# Designing a minibinder against lipoyl-[GcvH]:protein N-lipoyltransferase

The target is lipoyl-[GcvH]:protein N-lipoyltransferase from Enterococcaceae.

Target sequence: MTNLNQLFTSDTVFLYDQNCLTVKDYFLPFALTDTLTTFAGINQQPIVHFWQLDQAMILGMKDTRVNDLKSGLASLKKDDYNVVIRNAGGLGVIADTGILNLSLILPNTEHKKLSIDEAYTHMWNWIRLGFEDSLHPIEAFEITNSYCPGTFDLSIDGKKFAGIAQRRVKNGTAIMIYLSINGDQQKRGESVRRFYEASLHEDFGKNGYPPVAPTVMANLEELIHRPLTIDEVKKRLIDVLLKQEKLTIDDAILPKLLTTEWFTIETNKQMDKMKQRNQLLN

Starting binder: MEFSEEIAEEARQLYNNGKADELRQLLLDNKEMFRKNKDEFIDYLMEKESDDDVYAEIIDIFFEVLFTY

Modelled complex:
């Protein structure tokens, strides 16, 4: 089944393209994930959310429990990365202008309840459909020794280009994907490896922290042997949705809704949680 | 391995009592059960945990543990 229409409770999907954020706004896409997922559930309204960070290392909470966080942070500073701790599961990744983050945000209903594996599979299918002309099979399984390895990593020829995660609140599910599109993936892998080397010492590669091997990761443009831009990837993925029967996309209403009282209050609540969490970096 | 509501309730109580590190360890100690029954745990929390923020935070810890082994 390649028809994604089964996922949508509405004939319209709201699109919010946040584009690329600088360090002053690094908390915002994480705070918005929870706010948008709650909104989607309350209003039975599917959402697609695109965002990028310009020069970041994104840490998970487990990364804050490394043996020597200060040395890890110093390594990242030497590599010119700003740091943010995410509000979701996962381990350290680099996010720069060649990385696209996106979420497919779906309301929970009795009729549209997704299992954990179905959620992963639907994101995999969306990416597969967006790049079916590449003639390279996209596999879904864990790529050991990649950074932030997960059970549903996407790869071509054994090299990871994407990781999929889920964030679930009572009213909805955010199916999230991190896509390495272009830039220098080997440099990214090396920086994450150096973070774990500096912060774990003898425990490098132990206790659930990956012994990052940059060569098991690559940009999607490398793996399909053609240049890709972030905008082309966004267009390809949106075009998949537009091919679905009766599905339309509205990119105008969410920016307006973000200024409303409900969104402002809920987003500020989530921003305060992000600020408190990131105090661990001080 | 079958889903244990007793262990799931212990997980919920550990978080609600401020014992998130013990919750992580409980999930690790029972990882095969949770991996085989991950949707059942989500459903259990949906029914038993009325606080939306607590629900989301337990789920995040659950994914953290399953992700990292």
């Amino acid at each position: 089944m390649t028809n994604l229409n089964q996922l949508f409770t509405s004939d319209t999907v709201f699109l919010y393209d946040q584009n690329c954020l600088t360090v002053k706004d690094y908390f915002l896409p994480f705070a918005l994930t929870d706010t948008l997922t709650t909104f989607a559930g309350i209003n039975q309204q599917p959402i697609v959310h695109f965002w990028q960070l310009d020069q970041a290392m994104i840490l998970g909470m487990k990364d804050t429990r490394v043996n020597d966080l200060k040395s890890g942070l110093a390594s990242l500073k030497k590599d010119d990365y700003n740091v943010v701790i995410r509000n979701a599961g996962g381990l350290g990744v680099i996010a720069d202008t060649g990385i696209l983050n996106l979420s497919l945000i779906l309301p929970n209903t009795e009729h549209k309840k997704l299992s954990i594996d179905e959620a992963y599979t639907h994101m995999w299918n969306w990416i597969r459909l967006g790049f079916e002309d590449s003639l390279h099979p996209i596999e879904a399984f864990e790529i050991t020794n990649s950074y932030c390895p997960g059970t549903f990593d996407l790869s071509i020829d054994g090299k990871k280009f994407a990781g999929i995660a889920q964030r679930r609140v009572k009213n909805g599910t955010a199916i999230m994907i991190y896509l390495s599109i272009n830039g220098d993936q080997q440099k990214r892998g090396e920086s994450v490896r150096r973070f774990y080397e500096a912060s774990l010492h003898e425990d490098f590669g132990k206790n659930g922290y990956p012994p990052v091997a940059p060569t098991v990761m690559a940009n999607l443009e490398e793996l399909i042997h053609r240049p890709l831009t972030i905008d082309e990837v966004k267009k390809r993925l949106i075009d998949v949705l537009l091919k679905q029967e009766k599905l339309t996309i509205d990119d105008a209403i969410l920016p307006k809704l973000l200024t409303t009282e409900w969104f402002t209050i809920e987003t500020n609540k989530q921003m305060d949680k992000m600020k408190q969490r990131n105090q661990l970096l001080n | 391995m079958e889903f244990s509501e007793e262990i799931a309730e212990e997980a919920r109580q550990l978080y609600n009592n401020g014992k998130a590190d013990e919750l992580r360890q409980l999930l690790l100690d029972n990882k095969e059960m949770f991996r085989k029954n991950k949707d059942e745990f989500i459903d259990y929390l949906m029914e038993k945990e009325s606080d939306d923020d607590v629900y989301a935070e337990i789920i995040d810890i659950f994914f953290e543990v399953l992700f990292t082994y």

All structures and shifts in binding described here are a computational model's predictions, not experimental observations.

## Helices 2 and 3 along the target surface

The first mutant changes arginine 24 to tyrosine and lysine 38 to arginine, both in binder helix 2, and is predicted to be deleterious. Tyr24 replaces a like-charge encounter with the target's Arg65 by a hydrogen bond, while Arg38 keeps the lysine's contact with target Ile116 and salt bridge to Asp117. Both look reasonable locally, but contacts rearrange elsewhere, and lost salt bridges to the target's Lys113 and Lys269 may outweigh the gains. The starting binder remains the parent sequence, the best design so far and the basis of the next mutant.

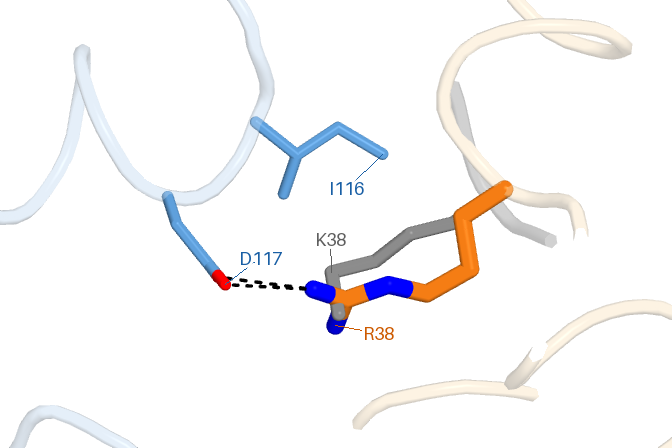
Lysine 38 to arginine beside Ile116 and Asp117, with the old side chain gray, the new one orange and target residues blue. Only one of the repeated predictions is pictured each time, with dashes for its possible hydrogen bonds; the discussion ignores those that don't recur across predictions.

Changing aspartate 52 to tryptophan and alanine 56 to proline is predicted to diminish binding sharply. In the parent sequence, these helix 3 residues lie against the target's Lys170 and near its Arg167–Val169 strand, respectively. The mutant cannot be placed reliably. Proline may disrupt the helix, or tryptophan may be too bulky, but the pair does not separate these effects.

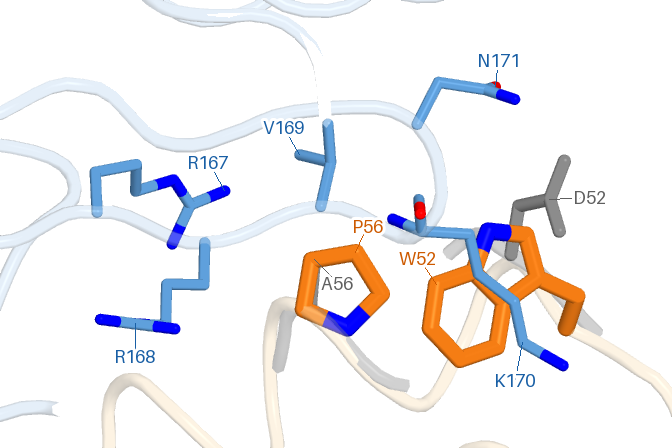
Aspartate 52 to tryptophan and alanine 56 to proline, overlaid on the parent pose near target Arg167 through Asn171.

Phenylalanine 62 to valine with tyrosine 69 to asparagine is predicted to be neutral. Position 62, in helix 3, gives up a glancing contact with target Ile116, and the terminal Asn69 only brushes the target's Glu142, Pro149 and Gly208. Such marginal contacts apparently count for little, and neither change is kept.

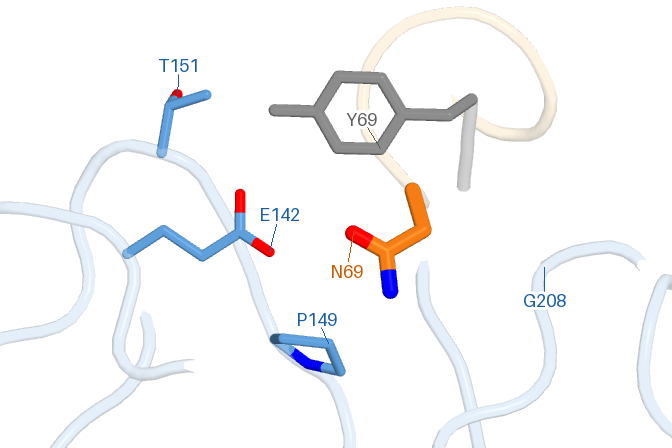
Tyrosine 69 to asparagine near target Glu142, Pro149 and Gly208.

With aspartate 39 to histidine and tyrosine 55 to glutamate, predicted affinity is much lower. Binder Asp39, in helix 2, normally hydrogen-bonds to the backbone of target Ile116, while Tyr55, in helix 3, rests against target Val169 and Lys170. No dependable binding mode emerges, perhaps because both helices lose an anchor at once.

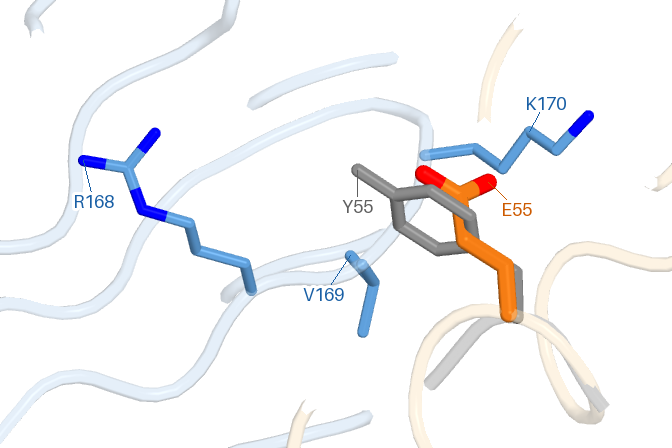
Tyrosine 55 to glutamate, overlaid on the parent pose beside target Arg168, Val169 and Lys170.

Glutamate 49 to lysine together with aspartate 53 to glutamate is predicted to diminish binding. Residue 49, in the loop between helices 2 and 3, loses its backbone hydrogen bond to the target's Lys170, which the new positive charge may repel. Binder Glu53 keeps a salt bridge to target Lys273 but not to Lys269. Either change could be responsible.

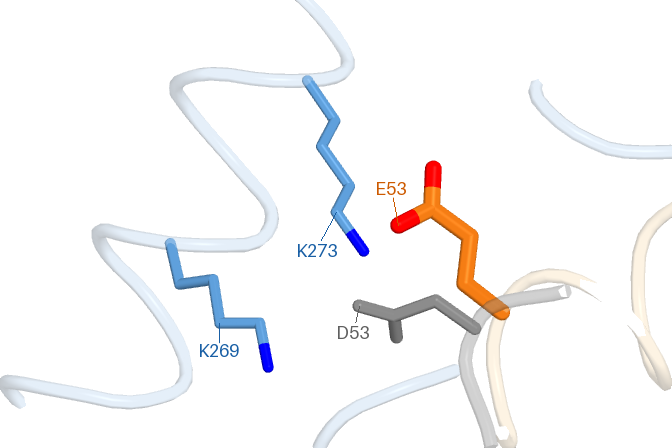
Aspartate 53 to glutamate with target Lys269 and Lys273.

## The aromatic end of helix 3

Changing phenylalanine 67 to alanine is predicted to be strongly deleterious. The ring only grazes the target's Pro149 and Gly150, yet without it the binder shifts: Ala67 lands against target Asp272, and binder Arg24 leaves target Arg65. The ring may therefore help set the binder's orientation despite its light contacts.

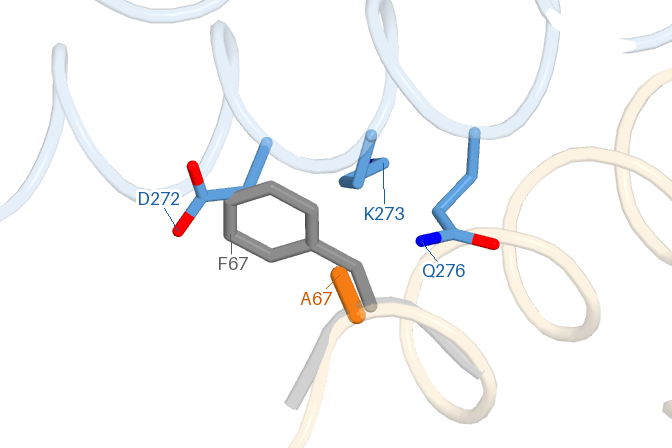
Phenylalanine 67 to alanine near target Asp272, Lys273 and Gln276, with the parent binder overlaid on the new pose.

Phenylalanine 67 to serine also lowers predicted affinity, though less severely. Serine retains just a faint contact with target Pro149. Both small replacements suggest that the ring's bulk matters, but the contacts do not explain why serine fares better than alanine.

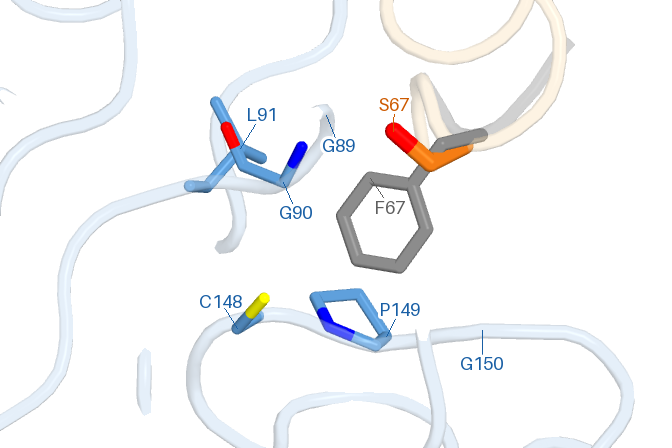
Phenylalanine 67 to serine near target Leu91, Pro149 and Gly150.

One helical turn earlier, phenylalanine 63 to serine leaves predicted affinity about the same. The ring lies against the target's Ile116 and Gln166, whereas serine makes no lasting contact. A residue can thus look well seated and still be dispensable. The parent sequence keeps Phe63.

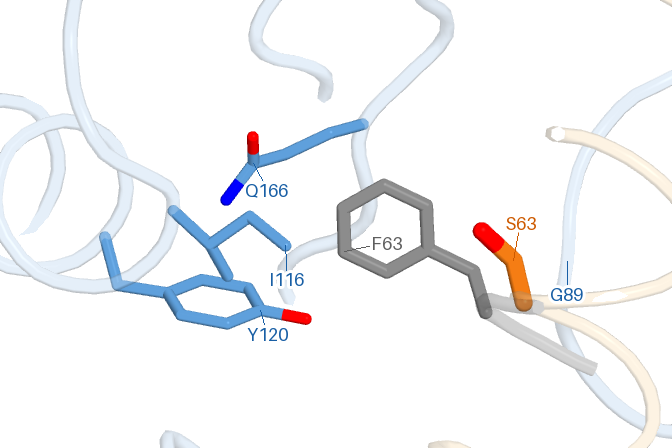
Phenylalanine 63 to serine among target Ile116, Tyr120 and Gln166.

Combining glutamate 49 to lysine with phenylalanine 67 to leucine is predicted to diminish binding greatly. The changes touch both the backbone hydrogen bond to target Lys170 and the ring near target Pro149, and the resulting complex is too uncertain to interpret. Because Lys49 has already appeared in a deleterious mutant, leucine cannot take the blame alone.

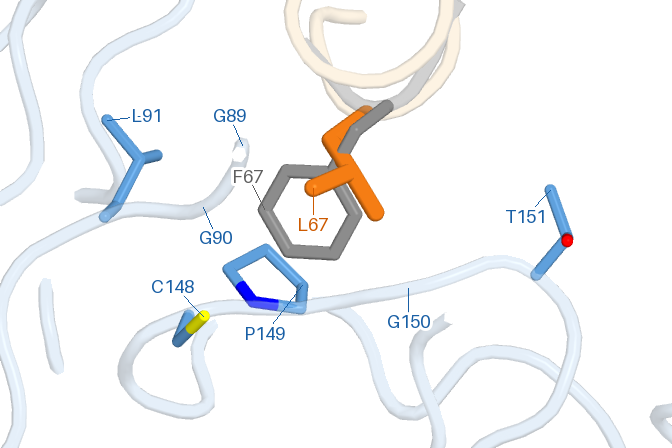
Phenylalanine 67 to leucine, overlaid on the parent pose near target Leu91, Pro149 and Thr151.

## The connecting loop and the start of helix 3

Aspartate 53 to leucine is predicted to be neutral and is not retained. Salt bridges to the target's Lys269 and Lys273 give way to a slight touch on Lys273. Ion pairs often contribute little when water competes for them, which may apply here. This also makes Lys49 the likelier culprit in its earlier pairing with Glu53.

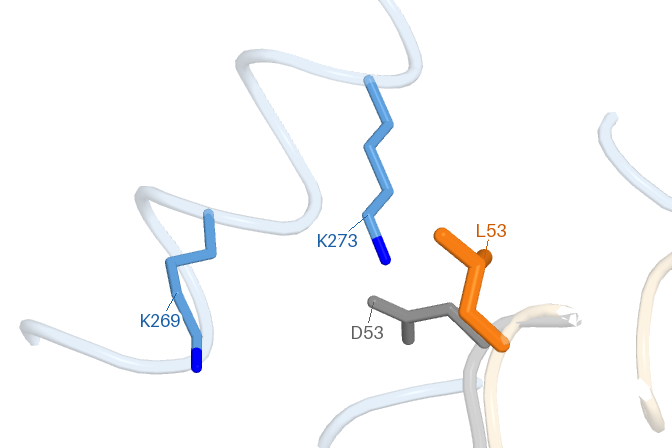
Aspartate 53 to leucine beside target Lys269 and Lys273.

Glutamate 49 to proline is predicted to boost binding. Proline has no steady contact with the target, but the hydrogen bond from residue 49 to target Lys170 is replaced by bonds from the binder's Lys48 backbone and Ser50. Proline restricts backbone motion and may hold the loop in a shape that presents these neighbors well. This mutant becomes the parent sequence.

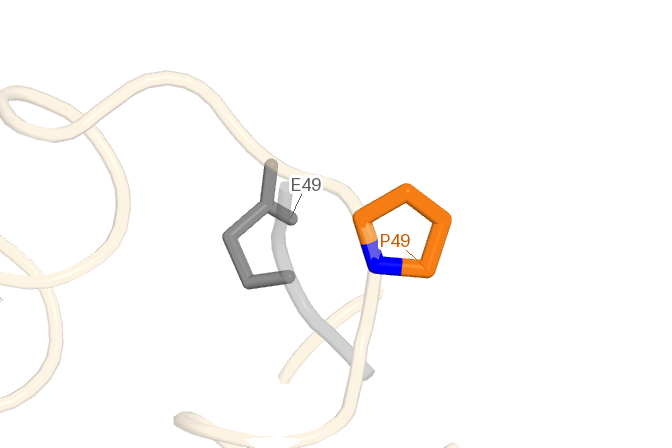
Glutamate 49 to proline, with no target residue near enough to be drawn.

On this background, alanine 56 to tryptophan gives a far lower predicted affinity. The alanine methyl sits just within reach of the target's Arg167, Arg168 and Val169, and with tryptophan no credible docked arrangement is found. There is probably no room for an indole. Together with the earlier proline mutant, this suggests a need for a small, helix-friendly residue.

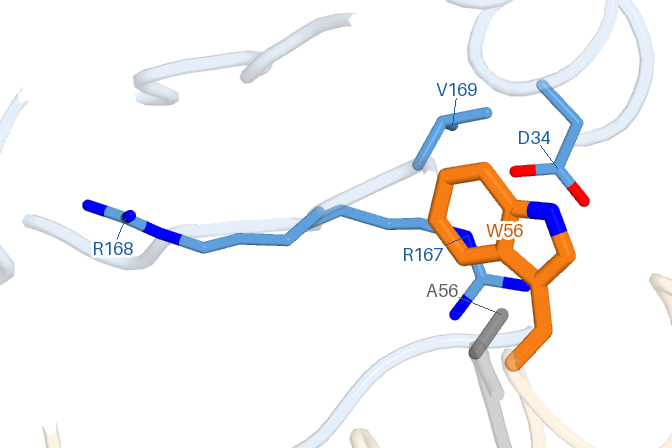
Alanine 56 to tryptophan near target Asp34 and Arg167 through Val169.

## The helix surfaces around target Arg65 and Ile116

Glutamate 64 to leucine, in helix 3, is predicted to be deleterious. A salt bridge to the target's Arg65 is exchanged for nonpolar contact with its Lys62. Binder Tyr69 also trades a backbone hydrogen bond with target Pro149 for a bond to Lys62. Unlike the charge at position 53, this one seems useful, plausibly because it faces a basic patch that binder Arg24 also approaches.

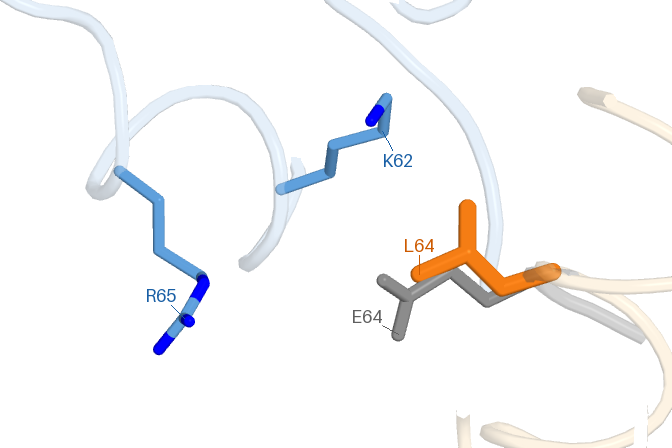
Glutamate 64 to leucine with target Lys62 and Arg65.

Changing phenylalanine 63 to arginine is predicted to diminish binding severely. Arginine gains hydrogen bonds to target Tyr120 and the Gln166 backbone but loses the contact with Ile116. Since serine is tolerated here, losing the ring is an unlikely explanation. The cost more probably comes from confining a long, charged side chain.

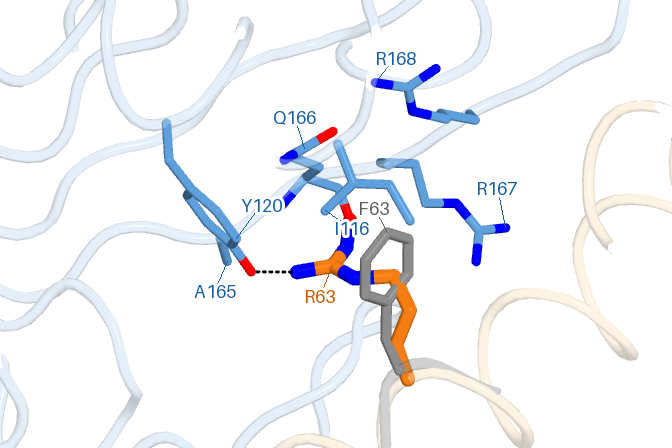
Phenylalanine 63 to arginine among target Ile116, Tyr120, Gln166 and Arg168.

Phenylalanine 62 to methionine is predicted to be beneficial. Both side chains merely skim target Ile116. Elsewhere, binder Ile42 gains contact with target Arg168 and binder Asp52 with target Lys170, while the backbone bond from Tyr69 to target Pro149 is lost. A long, flexible side chain may let the helices settle in a way that the shorter valine, in its neutral pairing, does not. Met62 joins Pro49 in the parent sequence.

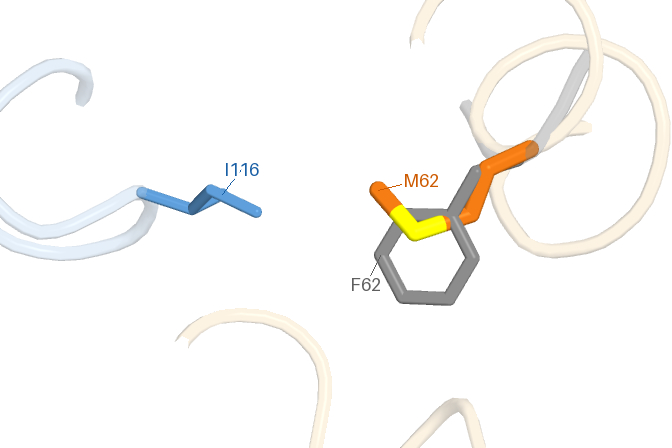
Phenylalanine 62 to methionine beside target Ile116.

With isoleucine 42 to valine and proline 49 to glutamate, predicted affinity is higher. In helix 2, Ile42 leans on target Ile116 and Arg168, whereas the smaller valine only lightly meets Lys113 and Ile116. Restoring Glu49 moves the backbone hydrogen bonds with target Lys170 from binder Lys48 and Ser50 to Met46 and Glu49. The contacts do not clearly explain the gain, and neither change is isolated. Both are carried forward, so an earlier beneficial change is undone within a better combination.

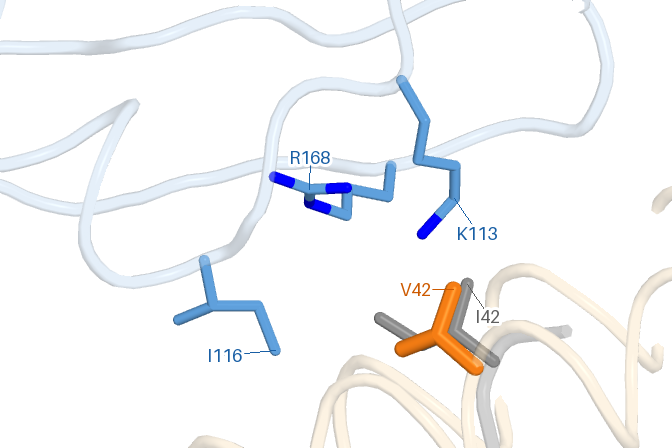
Isoleucine 42 to valine near target Lys113, Ile116 and Arg168.

Methionine 46 to leucine with phenylalanine 63 to tryptophan is predicted to be highly deleterious. Leu46, in helix 2, preserves the contacts with target Lys170, and Trp63 keeps those with target Ile116 and Gln166 while adding a hydrogen bond to Tyr120. New salt bridges form elsewhere, but binder Glu57 and Ile59 lose their hold on target Arg167 and Arg168. Crowding at position 63 would fit the arginine and serine results, although Leu46 may contribute.

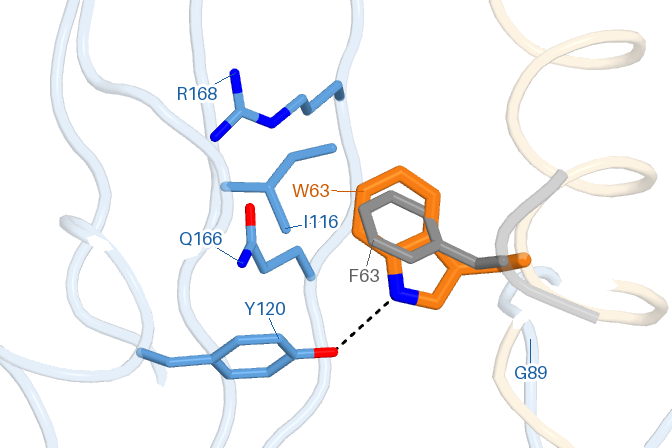
Phenylalanine 63 to tryptophan among target Ile116, Tyr120, Gln166 and Arg168.

## The whole interface

The best design differs from the start by isoleucine 42 to valine and phenylalanine 62 to methionine. Its predicted affinity is much higher, and its interface is modelled with confidence.

Final binder: MEFSEEIAEEARQLYNNGKADELRQLLLDNKEMFRKNKDEFVDYLMEKESDDDVYAEIIDIMFEVLFTY

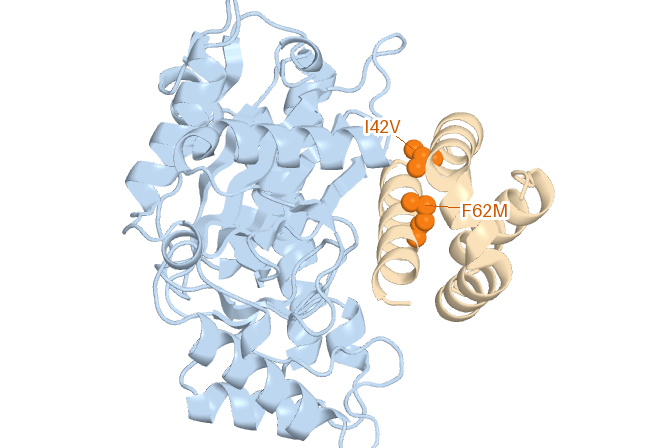
The final complex, with the target pale blue, the binder pale orange and side chains that differ from the start as orange spheres.

The predictions favor a binder that offers acidic side chains to this largely basic surface. Glu64, paired with target Arg65, has the most direct support. Binder Asp43 pairs with target Lys113, and Glu57 and Asp60 with target Arg167, though these positions are untested. The charge at position 53 appears optional.

They also favor a small residue at 56 against the target strand, and phenylalanine at 67, which in the final design meets target Tyr120 and Thr151. Binder Asp39 and Tyr55 appear worth keeping, on joint evidence only, as does a loop that offers backbone hydrogen bonds to target Lys170. Near target Ile116, the preferred combination is a flexible methionine at 62 with a compact valine at 42.

The predictions disfavor bulk at 56, small residues at 67 and arginine at 63. Paired changes also cast doubt on proline at 56, lysine at 49 and tryptophan at 63. An added hydrogen bond is a poor guide on its own, since several mutants gain one while their predicted affinity falls.